User: The target is a putative pre-16S rRNA nuclease from Pseudomonadota.

Target sequence: MPEALPKNIITLLGFDFGLKKIGVAVGKTVTGIASPLQRLDARDGAPQWGSIQQLIAEWQPQLLVVGYPLHMDGSEQEITKAAKRFGNRLAGRFQLPVVWVDERLSSYEAEQYLFGSKKNAQNDKLNLDSISAKLIIEQWLNEYLK

Starting minibinder: FYRGVRAFLREAMAAGEEAARLVSGELRRRLEEALAEGRRLMRRLEALEDDDDPDMDLTSRSVRTAMRLFALQNRAAEQQ

The two are predicted to dock like this:
Amino acid sequence: MPEALPKNIITLLGFDFGLKKIGVAVGKTVTGIASPLQRLDARDGAPQWGSIQQLIAEWQPQLLVVGYPLHMDGSEQEITKAAKRFGNRLAGRFQLPVVWVDERLSSYEAEQYLFGSKKNAQNDKLNLDSISAKLIIEQWLNEYLK
Amino acid sequence: FYRGVRAFLREAMAAGEEAARLVSGELRRRLEEALAEGRRLMRRLEALEDDDDPDMDLTSRSVRTAMRLFALQNRAAEQQ
């Protein structure tokens, strides 16, 4: 029994919210690496809450991370407001802490990473949203591990 | 909205306080620094009402402080 202090491994789920598709990734503090998961479909901005509930039951995360898509000048756009509402609804439904990652700091680098000449455009499009979710988690974890 | 963040930080601070009593040196110093930050952040979180436009910076700092406390507590457990 851990009469000694217990170990705390934090599992995160990350979301790249979109009106039609939501990229998903999972990460753990022990490795500092996130893996993309199967993206979720959204119907006119309505996320598949049952699928999200299943992911949370499967992975049992302690923290949820949502990308925060701003214009490069810092102004909000339509998707920004929807992403905020999505995060608020995650927190209310699952009572887990939710944080947003400001994608402006890494969005140029993420685009270069995702659109490099090494990528197959067709295959990348199928996984792009979940790769973005992976990068969102890894951006968050980078400060924590350092 | 803040209910989850407060619970997460509170759990991390409890773990960190227990760990700080069991270690010394640099690890204890880091635990005490993170605990002090956690107390400041918790006061701010408790002063806020749940609403539909949360303070994202406060939330991020609170969660990062909690995660740091858990990581330091893991380090303390390994040295015990």

Model: Every structure and outcome here is a computed prediction, with nothing measured in a lab.

User: Binder Arg3 grazes target Gln95, Asn74 meets target Lys7 and Asn8, and Ala77 meets target Leu5. Does R3N+N74Y+A77N sacrifice binding strength?

Model: No, predicted strength is preserved, and the start remains the working design. Tyr74 still touches target Asn8 but loses the hydrogen bond to its backbone, and Asn77 finds no steady partner. The contacts don't explain this tolerance.

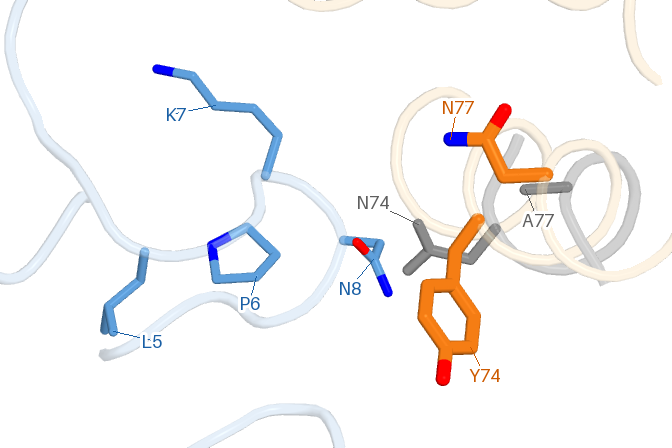
N74Y and A77N near target Leu5, Lys7 and Asn8, with old side chains gray, new ones orange and target residues blue. In every panel, a dashed line is a polar contact in that particular model; only those that persist from model to model count as bonds in the text.

User: Binder Phe70 rests on target Asn8 and Ile10, Ala71 brushes target Tyr144, and Gln73 hydrogen-bonds to target Pro6 and Asn8. Any binding penalty from F70Y+A71R+Q73R?

Model: None predicted, and no bonus either, so it isn't kept. Tyr70 retains both partners, probably because the ring survives. Arg71 leans on target Tyr144, and Arg73 bonds to target Pro6's backbone.

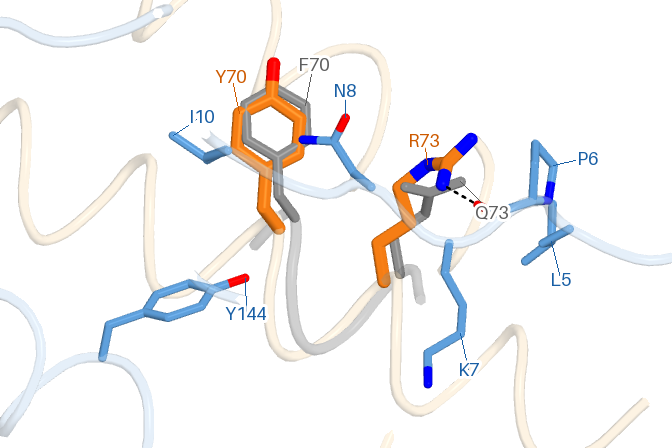
Q73R and F70Y near target Pro6, Asn8 and Ile10.

User: Is A19G+F70L harmful or helpful? It removes that ring and binder Ala19, which grazes target Leu5.

Model: Very harmful, apparently, with no reliable binding mode predicted. Leucine may replace the ring poorly, or glycine may loosen the binder's first helix.

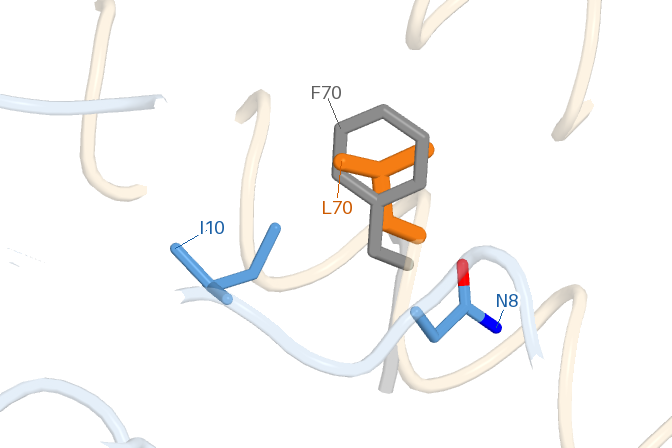
F70L beside target Asn8 and Ile10.

User: Binder loop residues Phe1 and Pro54 share target Trp100; the first also touches target Ala91 and Val98, the second Asn88. Does F1L+P54L sacrifice strength?

Model: No, predicted strength improves, making this mutant the working design. Leu1 contacts target Asn88, while Leu54 lies against target Trp100 and bonds to Asn88 through its own backbone. Replacing proline frees a backbone NH, which may contribute.

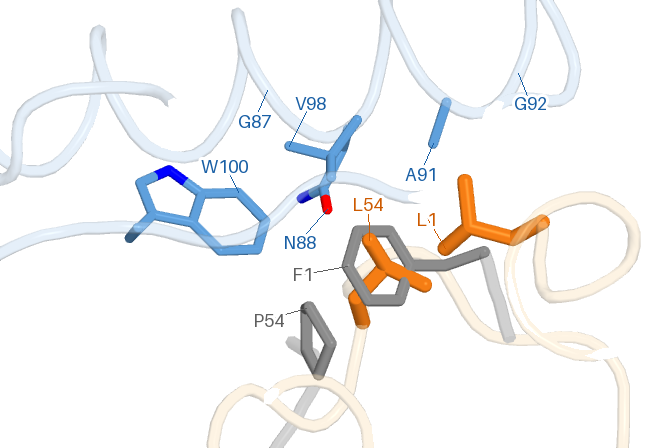
F1L and P54L near target Asn88, Ala91 and Trp100.

User: Any penalty from F8R+N74Y+A77V? Binder Phe8 covers target Ile10, Gln62 and Pro97; the other two meet target Leu5, Lys7 and Asn8.

Model: Yes, a large predicted penalty, and no convincing complex. N74Y appears in an earlier neutral mutant, so suspicion falls on arginine's charge in a largely nonpolar patch, or valine's branching in a helix.

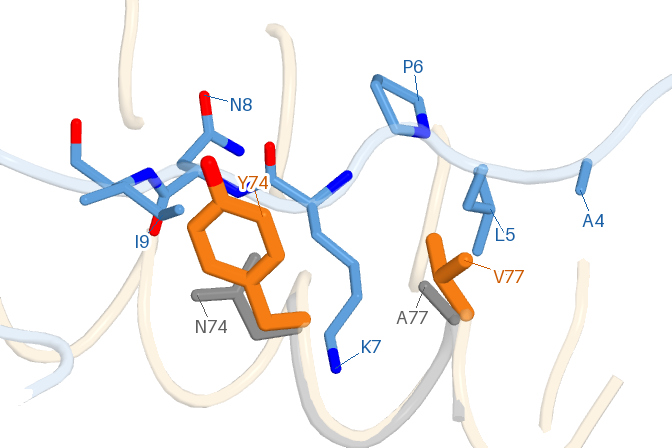
N74Y and A77V, overlaid on the earlier design's pose, near target Leu5, Lys7 and Asn8.

User: Binder Met56 touches target Tyr68, Lys84 and Trp100, and Ser60 skims target Val99. Is M56D+S60D harmful or helpful?

Model: Harmful, the prediction suggests. The aspartates hydrogen-bond to target Trp100 and Tyr144 respectively, but that may not repay losing methionine's long nonpolar reach.

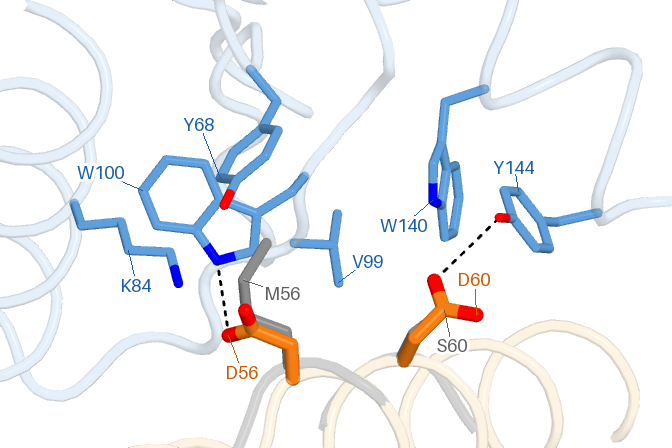
M56D and S60D near target Tyr68, Lys84, Trp100 and Tyr144.

User: Does N74T+A76L sacrifice strength? Binder Asn74 holds target Lys7 and Asn8, and Ala76 brushes target Leu5.

Model: Yes, predicted strength falls sharply. Thr74 keeps only target Asn8, Leu76 has no stable contact, and binder Glu18 and Leu22 release target Leu5. The target's N-terminal loop may fit less well.

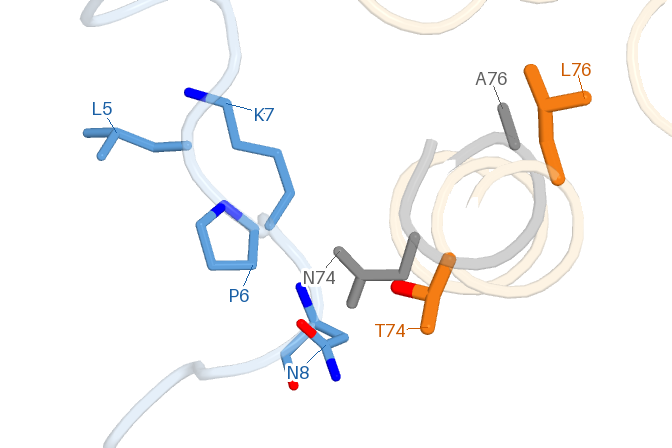
N74T and A76L near target Leu5, Lys7 and Asn8.

User: Binder Leu54 meets target Asn88 and Trp100, Ala71 target Tyr144, and Gln73 target Pro6 and Asn8. Any penalty from L54F+A71V+Q73D?

Model: Yes, a severe one is predicted, and the binder's placement is uncertain. Extra bulk or the new charge could be responsible.

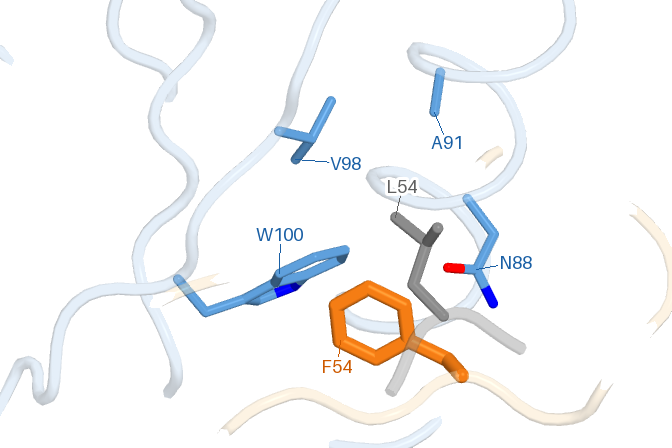
L54F near target Asn88 and Trp100.

User: Is V5L+E49P+Q73N harmful or helpful? Binder Val5 touches target Pro97, Glu49 has no steady partner, and Gln73 bonds to target Pro6 and Asn8.

Model: Helpful, by prediction, and this becomes the working design. Binder Leu5 and Asn73 keep those contacts, Pro49 stays unengaged, and Asp53 gains target Asn88. Fuller packing or a stiffer binder loop might explain it.

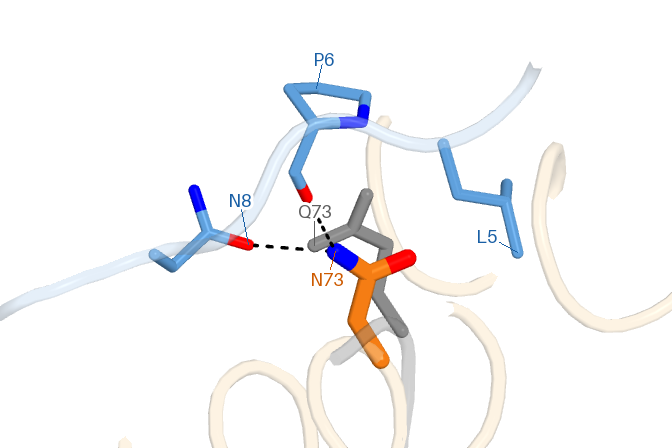
Q73N near target Leu5, Pro6 and Asn8.

User: Binder Arg3 and Ala19 graze target Gln95 and Leu5 respectively, and Leu54 bonds to target Asn88. Does R3L+A19P+L54I sacrifice strength?

Model: Yes, much of the predicted strength goes. Ile54 still touches target Asn88 and Trp100 but loses the bond, and binder Leu22 leaves target Leu5. Proline plausibly distorts the first helix.

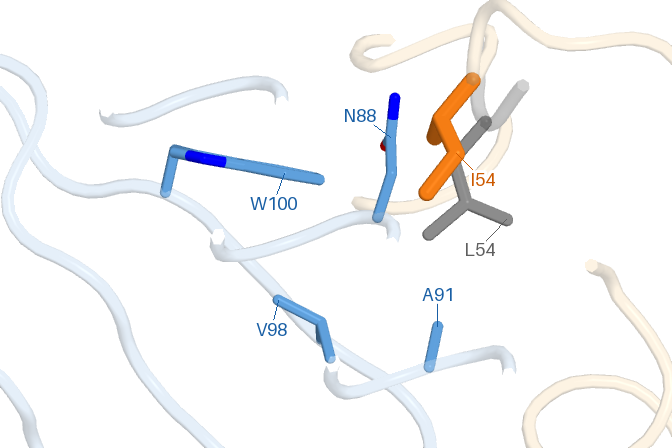
L54I near target Asn88 and Trp100.

User: Any penalty from G4K+R75Y+A77S? Binder Gly4 skims target Gln95, Leu96 and Pro97, Arg75 lacks a regular partner, and Ala77 meets target Leu5.

Model: Yes, a heavy computed penalty. Lys4 reaches target Gln95, but binder Leu5 loses target Pro97, and Ser77 only brushes target Leu5. Lysine may wedge the first helix away.

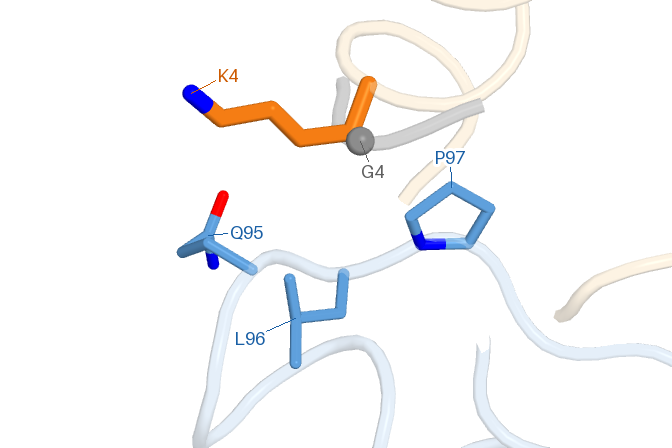
G4K facing target Gln95, Leu96 and Pro97.

User: Binder Arg3 grazes target Gln95, and binder Leu5 rests on target Pro97. Is R3I+L5W harmful or helpful?

Model: Neither, going by the prediction, so the working design stands. Ile3 meets target Gln95, and Trp5 spans target Ala91, Pro97, Val98 and Trp100. Several lost interactions with target Asn88 may cancel the gain.

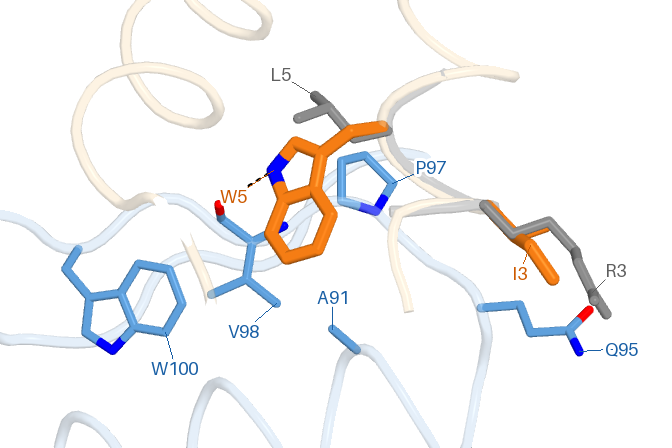
L5W and R3I near target Gln95, Pro97, Val98 and Trp100.

User: Binder Leu22 touches target Leu5, Asp53 target Asn88, and Val63 target Leu63, Val99 and Trp140. Does L22W+D53Y+V63Y sacrifice strength?

Model: Yes, predicted strength drops steeply, with no dependable arrangement. The large rings may overcrowd the interface, perhaps especially in valine's snug site.

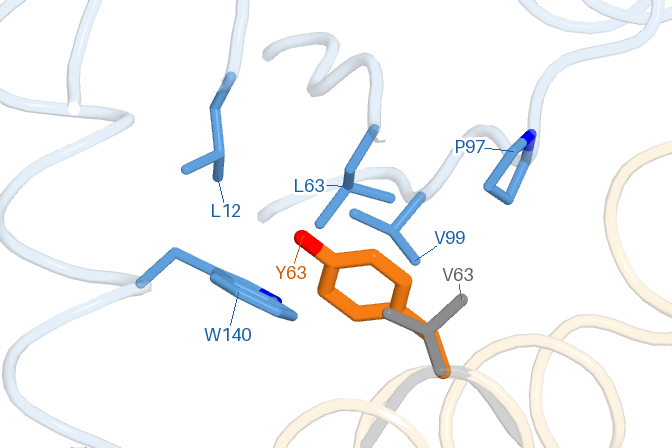
V63Y, overlaid on the earlier design's pose, near target Leu63, Val99 and Trp140.

User: Any penalty from L1F+A47R+N73L? Binder Leu1 touches target Asn88, Ala47 has no lasting contact, and Asn73 bonds to target Pro6 and Asn8.

Model: Yes, a predicted penalty. Phe1 meets target Asn88 and Gly92, but Leu73 loses both bonds and binder Leu5 slips off target Pro97. Either loss could matter.

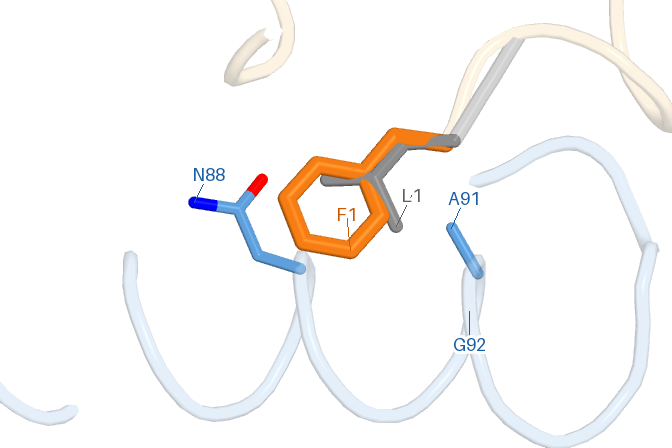
L1F near target Asn88, Ala91 and Gly92.

User: Is L1G+V63A harmful or helpful? It trims binder side chains that meet target Asn88, Leu63, Val99 and Trp140.

Model: Helpful, as modelled, so both replacements join the working design. Gly1 hardly touches the target and Ala63 keeps only Trp140, but binder Phe8, Arg64 and Met67 gain target Ile10, Trp140 and Tyr144 respectively. Smaller residues may let the helices settle closer.

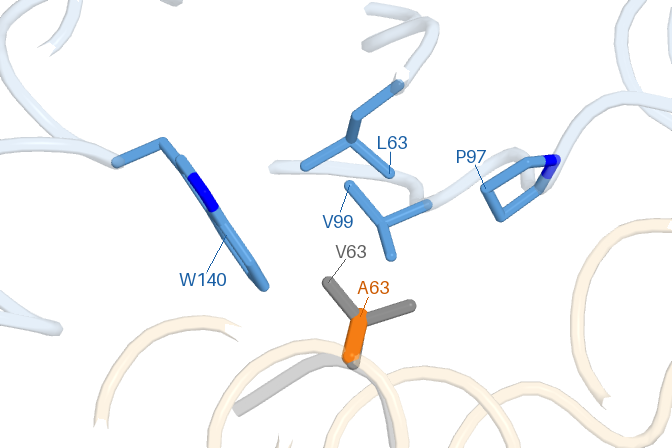
V63A near target Leu63, Val99 and Trp140.

User: Binder Gly4 skims target Gln95 through Pro97, while Arg64 lies on target Trp140 and forms a salt bridge with Glu143. Does G4I+R64H sacrifice strength?

Model: Yes, a large loss is predicted. His64 trades both partners for target Tyr144, and Ile4 presses on the target loop while binder Leu5 loses target Pro97. Crowding and the missing salt bridge are both plausible causes.

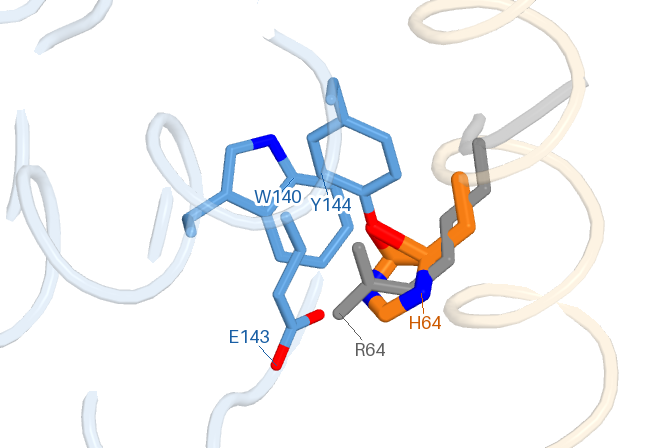
R64H near target Trp140, Glu143 and Tyr144.

User: Binder Phe8 covers target Ile10, Gln62 and Pro97, Asp53 touches target Asn88, and Asn73 now only grazes the target's N-terminal loop. Any penalty from F8Y+D53S+N73I?

Model: None predicted, nor any bonus, so it isn't adopted. Tyr8 keeps target Gln62 and Pro97, while Ser53 and Ile73 make only glancing contact. New binder backbone bonds to target Lys84 and Asn88 may compensate.

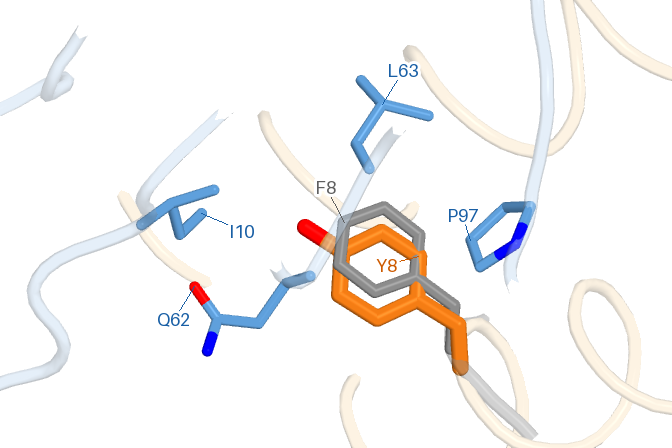
F8Y near target Ile10, Gln62 and Pro97.

User: Binder Ala15 brushes target Asn8, and Leu54 meets target Asn88 and Trp100. Is A15R+L54I harmful or helpful?

Model: Neither, by prediction, so the working design stays. Arg15 bonds to target Asn8, and Ile54 adds a backbone bond to target Lys84, without evident benefit. This tolerance points toward A19P or R3L as the trouble in the earlier Ile54 mutant.

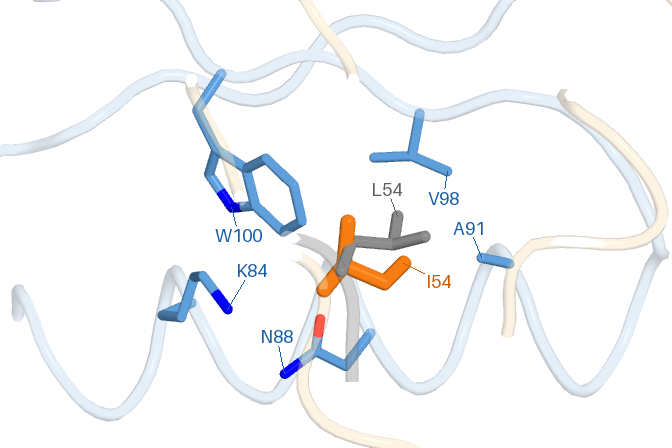
L54I near target Lys84, Asn88 and Trp100.

User: Which design is best overall?

Model: The one carrying F1G+V5L+E49P+P54L+V63A+Q73N, predicted to bind far better than the start: GYRGLRAFLREAMAAGEEAARLVSGELRRRLEEALAEGRRLMRRLEALPDDDDLDMDLTSRSARTAMRLFALNNRAAEQQ

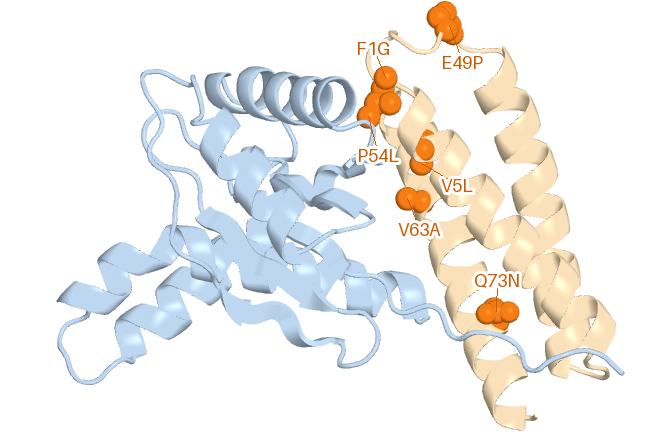
The whole final complex, with the target pale blue, the binder pale orange and side chains that differ from the start as orange spheres.

User: What does this target want from a binder?

Model: Replacements come in groups, so individual preferences are inferences. The predictions favor nonpolar packing: binder Leu5 on target Pro97, rings at binder positions 8 and 70 near target Pro97 and Ile10, binder Leu54 and Met56 on target Trp100, and binder Leu22 and Ala77 around target Leu5.

They also favor polar links from binder Asn74 to target Asn8's backbone and from the binder's loop backbone to target Asn88, with binder Arg64 and Glu78 pairing with target Glu143 and Lys7.

Small residues appear to suit binder positions 1, 4 and 63. The predictions lean against bulk at 4 or 63, charge at 8 or 56, and glycine or proline at 19, within the first helix.